How does a binder grip a surface that mixes greasy and aromatic side chains with charged ones? It must cover the former without stranding the latter away from water or an opposite charge. Protein yciN from Erwiniaceae poses this problem across helices, strands and loops, and the binder here is a nanobody. Every structure and outcome below is a computed prediction, and none comes from an experiment.

Target: MSQQQAVNREHLLALAREMIVNHPDYFTGLSVDDVEQKGDVLVFRGNYYLDDQGLATAKSTTVFNVYKALAVNLSARYRLEK

Starting nanobody: EVQLVESGGGLVQAGGFLRLSCELRGSTSRFYTAAWFRQAPGKEREFVAGMLVSTSYAEFVKGRFTISRDNAKSTVYLQMSSLKPEDTAIYFCARGDAVSIIDNEQVMDYWGRGTQVTVSS

In silico complex, binder last:
Amino acid sequence: MSQQQAVNREHLLALAREMIVNHPDYFTGLSVDDVEQKGDVLVFRGNYYLDDQGLATAKSTTVFNVYKALAVNLSARYRLEK
Amino acid sequence: EVQLVESGGGLVQAGGFLRLSCELRGSTSRFYTAAWFRQAPGKEREFVAGMLVSTSYAEFVKGRFTISRDNAKSTVYLQMSSLKPEDTAIYFCARGDAVSIIDNEQVMDYWGRGTQVTVSS
Repeated sequence: MSQQQAVNREHLLALAREMIVNHPDYFTGLSVDDVEQKGDVLVFRGNYYLDDQGLATAKSTTVFNVYKALAVNLSARYRLEK
Repeated sequence: EVQLVESGGGLVQAGGFLRLSCELRGSTSRFYTAAWFRQAPGKEREFVAGMLVSTSYAEFVKGRFTISRDNAKSTVYLQMSSLKPEDTAIYFCARGDAVSIIDNEQVMDYWGRGTQVTVSS
């Protein structure tokens, strides 16, 4: 039941960054800036590499997929400490 | 304050089509997740379709529904075709402001009141 370990923001971001650099689709500059708890889900925020009109680019799709993987993986094991 | 207003629901025969609209009023964030969820009487609310960078669809609607949006009109659409009686439900528009998860209601920040879709056989 209560299997999520409460950890602070900096620890979660460090875990996320480690997963990012090991991700098959990693590119230089892909990172995270922050994390938020929404219900049972950790939501990661950062640079989505939108163009100057605010539209998605190929890098945006990669960021989206990587952040989704971070959320799925880390939400199963961790919860953001208040 | 962000407000979501759905429209376009109604009664339609099986095999028919409808287009649902969701107007997003208020705050002008340009980067958000938009999604449609639905709830039939006596059932839990379930994900239908969502988009941000790419689109995602629930398996039960794949190939029949298309989500799209018009940023100039601040409006999100759900184009529904080949409708079945099983699609009868209240359809809700939802928005998430900082999310890479588009198919989970827990991450949505704003919800509309819903629009009824009834599909007769």

Residues are numbered sequentially along each chain, not by an antibody scheme. Each mutant is made from the incumbent, the best design so far, and compared with it. Changes are always in the binder.

Problem: What does I102V/Q106R do in CDR3?

Solution: The mutant ranks lower. Ile102 lies against the target's helical Phe64, a contact the shorter valine gives up. Arg106 meets target Gly39 as glutamine does, while binder Val53 loses target Thr61. Neither change can be blamed alone.

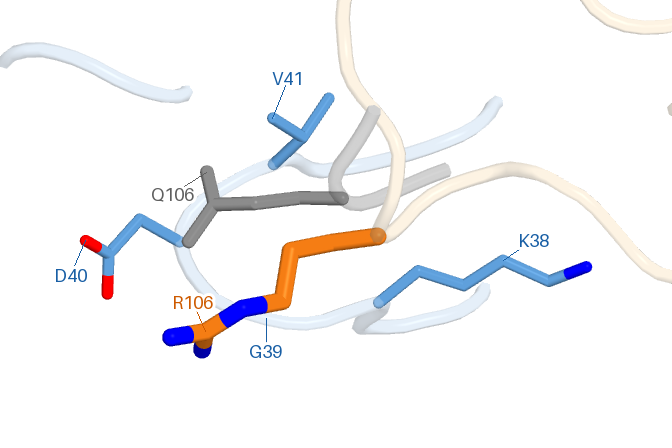
Q106R near target Gly39 and Asp40, with the old side chain gray, the new one orange and target residues blue. The close-ups each come from a single predicted structure, whose polar contacts are dashed; a bond that most other predictions lack is treated as absent in the text.

Problem: How does L52I/I102M, spanning CDR2 and CDR3, compare?

Solution: It ranks about level, and the incumbent stays. Ile52 covers target Phe64 just as leucine does, but Met102 makes no lasting contact. The touch between position 102 and Phe64 may therefore be dispensable.

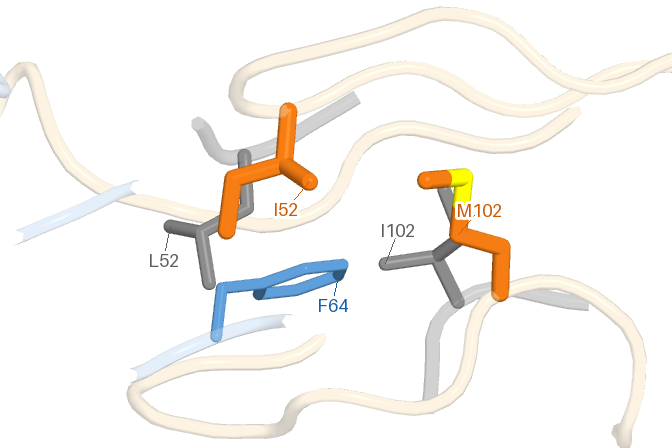
L52I/I102M beside target Phe64.

Problem: What follows from Q106L alone?

Solution: The predicted loss is large. Gln106 rests against the target's loop at Gly39, whereas the leucine mutant has no reliable placement. A hydrocarbon side chain plausibly suits this polar turn poorly, since it cannot form hydrogen bonds.

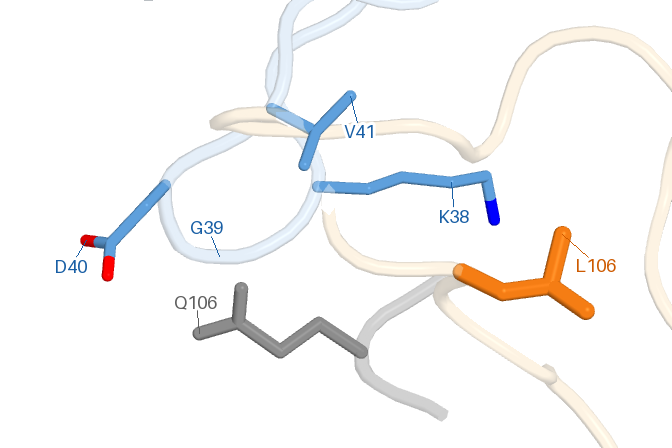
Q106L laid onto the earlier design's pose, near target Gly39 and Asp40.

Problem: How does A98I/D109E fare in CDR3?

Solution: It is computed to be unfavorable. Ala98 only grazes target Val43, Phe44 and Arg45; Ile98 reaches Tyr48 and gains a backbone hydrogen bond to Arg45. Glu109 preserves the salt bridge to target Lys38, and binder Asp97 gains one to Arg45. These added contacts leave the loss unexplained.

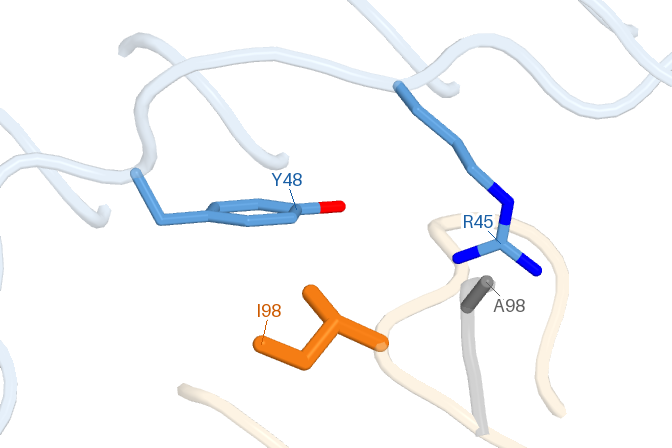
A98I with target Arg45 and Tyr48.

Problem: What about the adjacent changes Q106Y/V107M?

Solution: The mutant ranks far lower. The incumbent sets Gln106 against target Gly39 and Val107 against the strand residues Lys38 and Val41, but the mutant finds no dependable pose. The larger side chains may crowd this edge, though their effects cannot be separated.

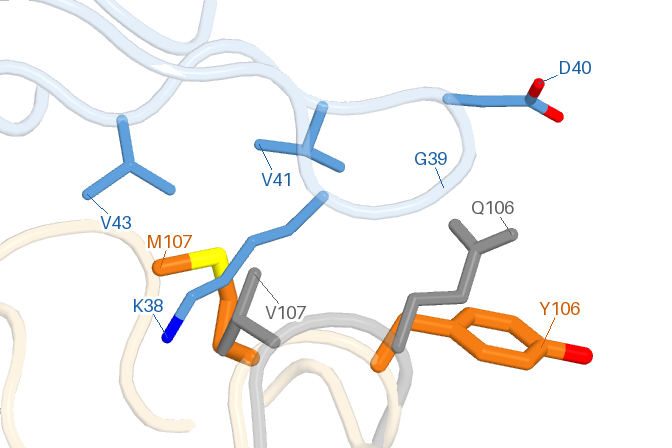
Q106Y/V107M with target Lys38, Gly39 and Val41.

Problem: What is the effect of Q106K?

Solution: It is expected to reduce affinity. Lysine still lies against target Gly39, so the contacts offer no clear cause. A long cation may fit less well than a neutral amide near target Lys38, even with Asp40 close by.

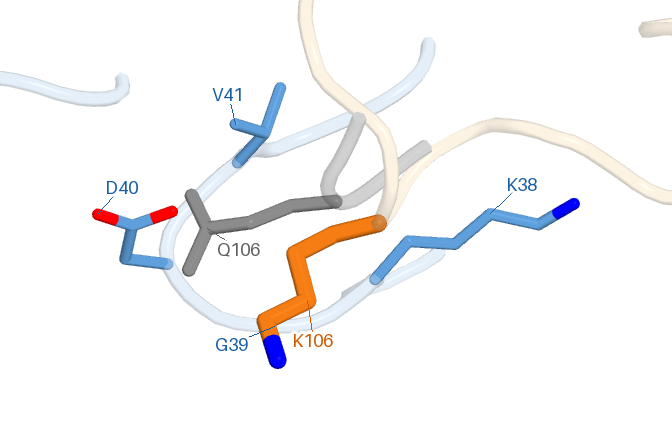
Q106K near target Lys38, Gly39 and Asp40.

Problem: Where does A98L rank?

Solution: It roughly ties with the incumbent and is not kept. Unlike the lightly touching alanine, Leu98 leans on target Tyr48 and makes a backbone hydrogen bond to Arg45. Extra hydrophobic contact here seems to buy nothing.

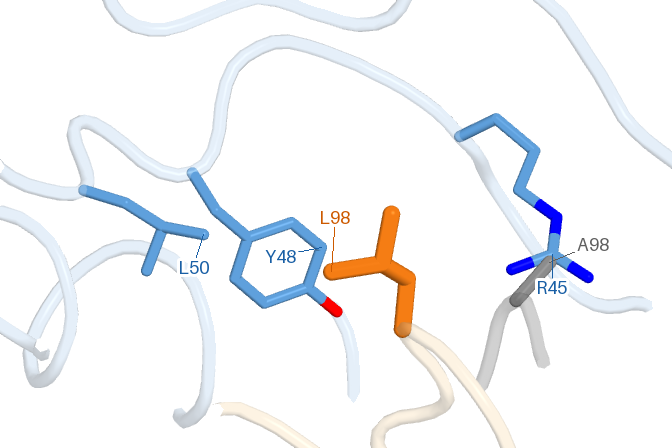
A98L with target Arg45, Tyr48 and Leu50.

Problem: What happens with D103Y/V107A in CDR3?

Solution: By the model, the mutant is much less likely to bind. No trustworthy pose emerges. Asp103 has no stable target partner to lose, whereas Val107 covers target Lys38 and Val41. Trimming that valine is a plausible cause, but the new tyrosine could also be responsible.

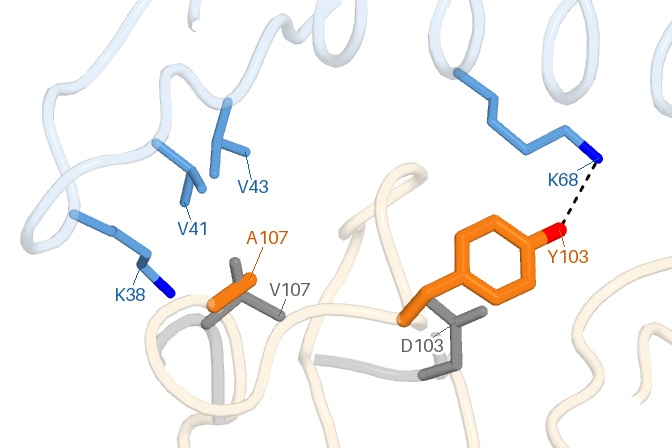
D103Y/V107A with target Lys38, Val41 and Lys68.

Problem: How does I101V/D103G compare, in the same loop?

Solution: It ranks lower. Ile101 sits against Lys68 and Ala71 on a target helix; valine merely brushes Val41 and Ala71. Position 103 stays out of contact, and binder Val99 picks up target Phe64. Lost reach at 101 may matter, as may glycine loosening the loop.

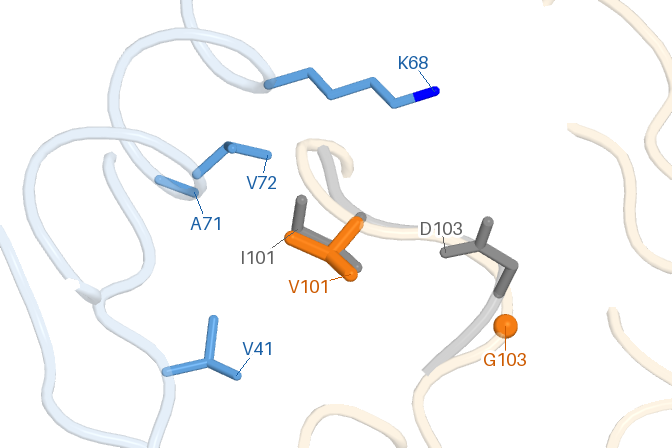
I101V/D103G with target Val41, Lys68 and Ala71.

Problem: What does F31I do in CDR1?

Solution: It is a predicted gain, and the mutant becomes the incumbent. Phe31 covers the target's loop residues Tyr48 and Leu50; Ile31 has no persistent contact, and binder Tyr32 takes over both. Meanwhile binder Arg30 approaches the like-charged target Arg45, and binder Ser100, Ile101 and Val107 lose Tyr67, Ala71 and Lys38, respectively. The benefit may come from the interface resettling around a smaller residue.

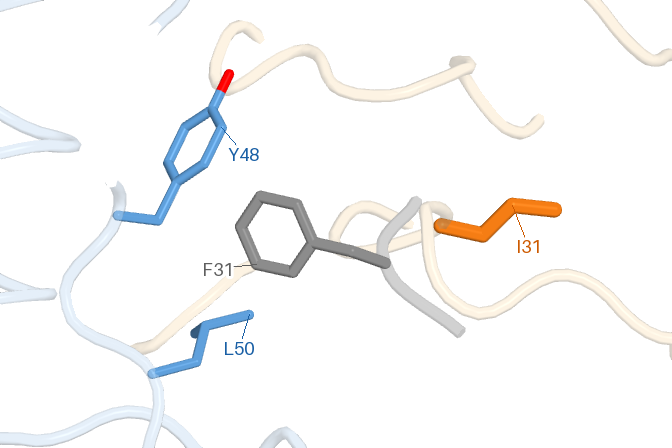
F31I beside target Tyr48 and Leu50.

Problem: How does Q106N fare on this background?

Solution: The model finds it unfavorable. Gln106 now rests on target Asp40, and asparagine forms a hydrogen bond to that residue. Since even a shorter amide falls behind, the position appears to need glutamine's length as well as its neutral polarity.

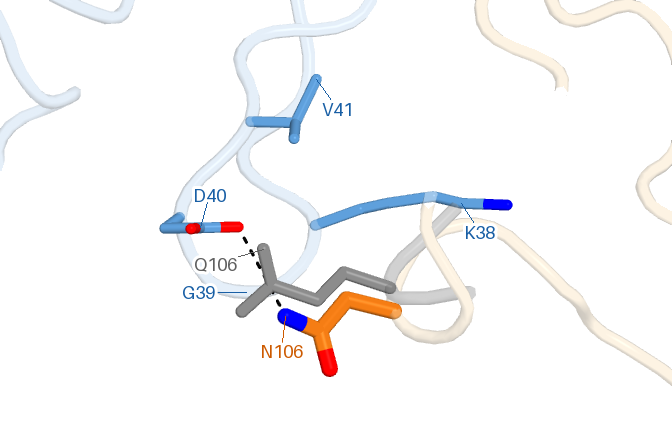
Q106N with target Gly39 and Asp40.

Problem: What comes of A98W?

Solution: Predicted affinity falls. Trp98 retains alanine's backbone hydrogen bonds with target Arg45 and Tyr48 and adds packing against Tyr48. Binder Tyr32 loses Tyr48, Leu50 and Phe64, although Ile31 picks up the last two and Ile101 regains Ala71. The bulky ring may displace a useful neighbor.

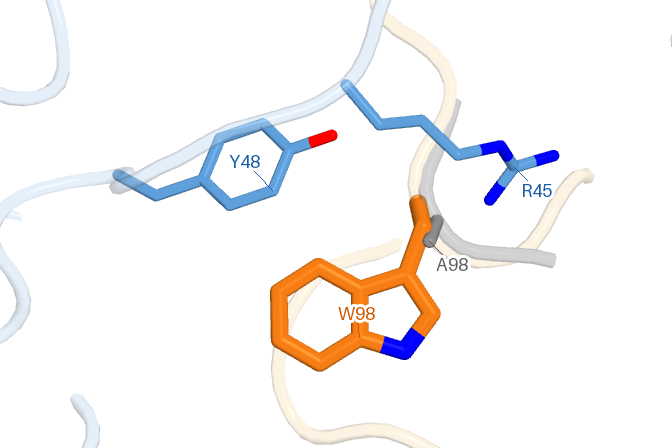
A98W with target Arg45 and Tyr48.

Problem: What does S100G/N104D do in CDR3?

Solution: The mutant ranks higher, and both changes are carried forward. Ser100 contacts target Phe64, which glycine only skims; position 104 grazes Val41 either way. Binder Asp97 gains salt bridges to target Lys38 and Arg45, and Ala98 settles on Val43. Both give up backbone hydrogen bonds to Arg45, and binder Tyr32 leaves Phe64. Flexibility or added negative charge could favor this arrangement, but neither is tested alone.

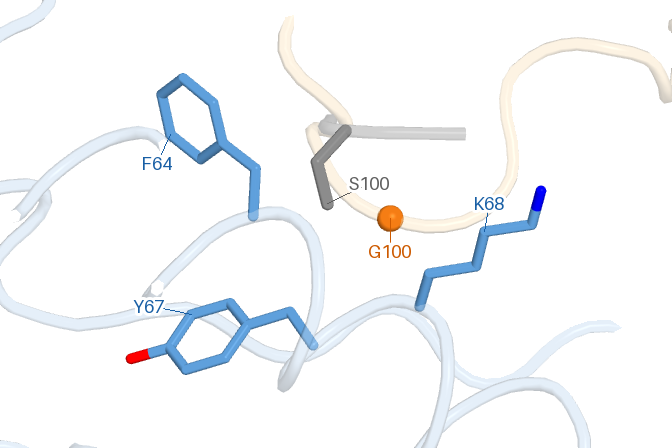
S100G with target Phe64, Tyr67 and Lys68.

Problem: How does the reversion I31F compare now?

Solution: It is a predicted loss. Unlike isoleucine, Phe31 presses on target Tyr48, Leu50 and Phe64. However, binder Tyr32 loses Tyr48 and Leu50, and Asp97 loses its bridge to Lys38. Again the ring seems to make contacts at its neighbors' expense.

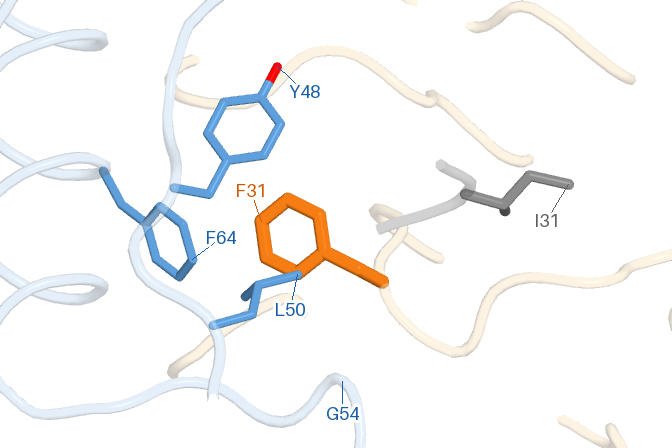
I31F with the old binder laid onto the new pose, beside target Tyr48, Leu50 and Phe64.

Problem: What is the effect of T55P in CDR2?

Solution: It is expected to enhance affinity and joins the incumbent. Neither threonine nor proline holds a target contact, so the interface does not explain the result. Proline may stiffen the loop in a useful shape.

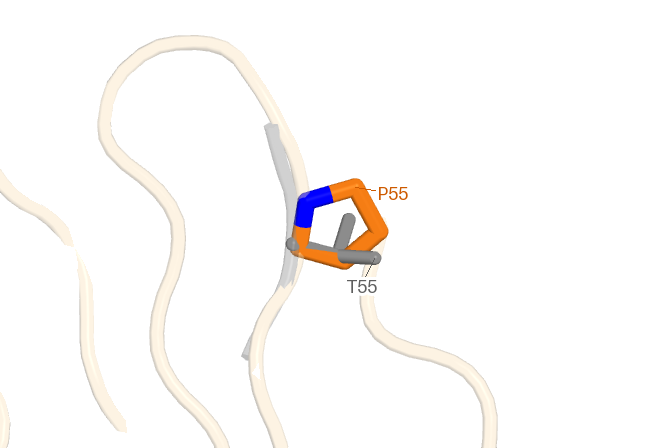
T55P, with no target residue near enough to be drawn.

Problem: How does G96S/A98D fare in CDR3?

Solution: The pair is computed to be favorable and is kept. Asp98 maintains alanine's contact with target Val43 and adds salt bridges to Lys38 and Arg45. Ser96 just reaches Lys38, where glycine has no partner, and binder Val107 gains a backbone hydrogen bond to that lysine. Charge pairing is a likely reason, given that hydrophobic replacements at 98 bring no gain, but serine may contribute.

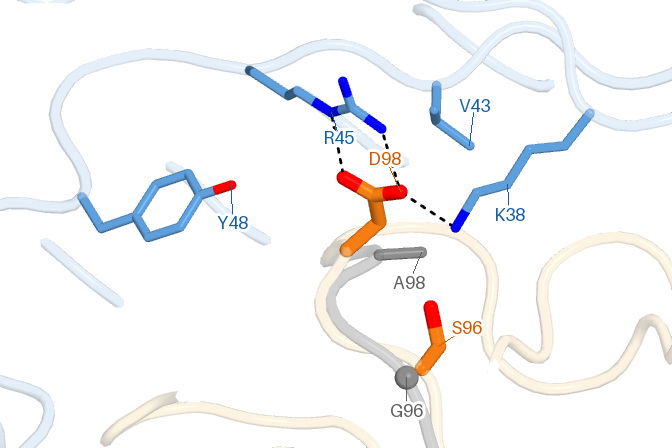
G96S/A98D with target Lys38, Val43 and Arg45.

This mutant is the best design overall. It carries F31I/T55P/G96S/A98D/S100G/N104D, ranks far above the start and has a confidently predicted interface.

Final nanobody: EVQLVESGGGLVQAGGFLRLSCELRGSTSRIYTAAWFRQAPGKEREFVAGMLVSPSYAEFVKGRFTISRDNAKSTVYLQMSSLKPEDTAIYFCARSDDVGIIDDEQVMDYWGRGTQVTVSS

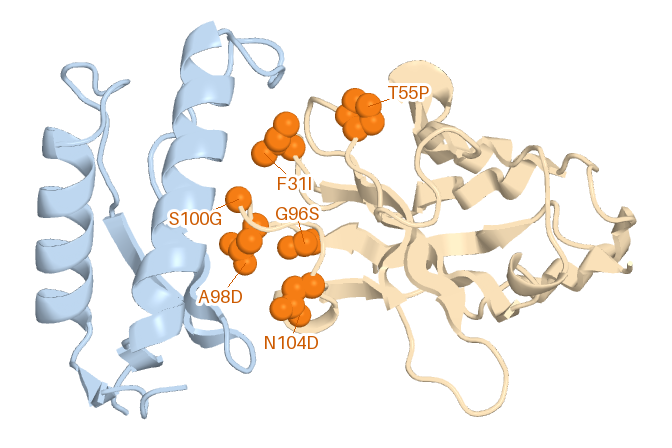
The final complex, with the target pale blue, the binder pale orange and side chains that differ from the start as orange spheres.

What does this target want? The predictions favor acidic side chains facing its basic strand residues: binder Asp98 pairs with Lys38 and Arg45, and Asp109 with Lys38. They favor aliphatic side chains over its hydrophobic surface, with binder Ile31 on Leu50 in the final pose, Leu52 and Val53 on Phe64, Val99 on Tyr48, Phe64 and Tyr67, and Ile101 on Ala71 and Val72. At the target's polar turn, binder Gln106 lies against Gly39 and Asp40 and hydrogen bonds to the Asp40 backbone, while Val107 covers Val41 and makes a backbone hydrogen bond to Lys38. Away from the interface, proline is preferred over threonine at binder position 55.

The predictions argue against phenylalanine at 31, tryptophan at 98 and every replacement tried for Gln106. Shortening Ile101 or resizing Val107 also looks risky, though those changes appear only in pairs. Added contacts alone are a poor guide here, so judge each side chain by what its neighbors gain or lose as well.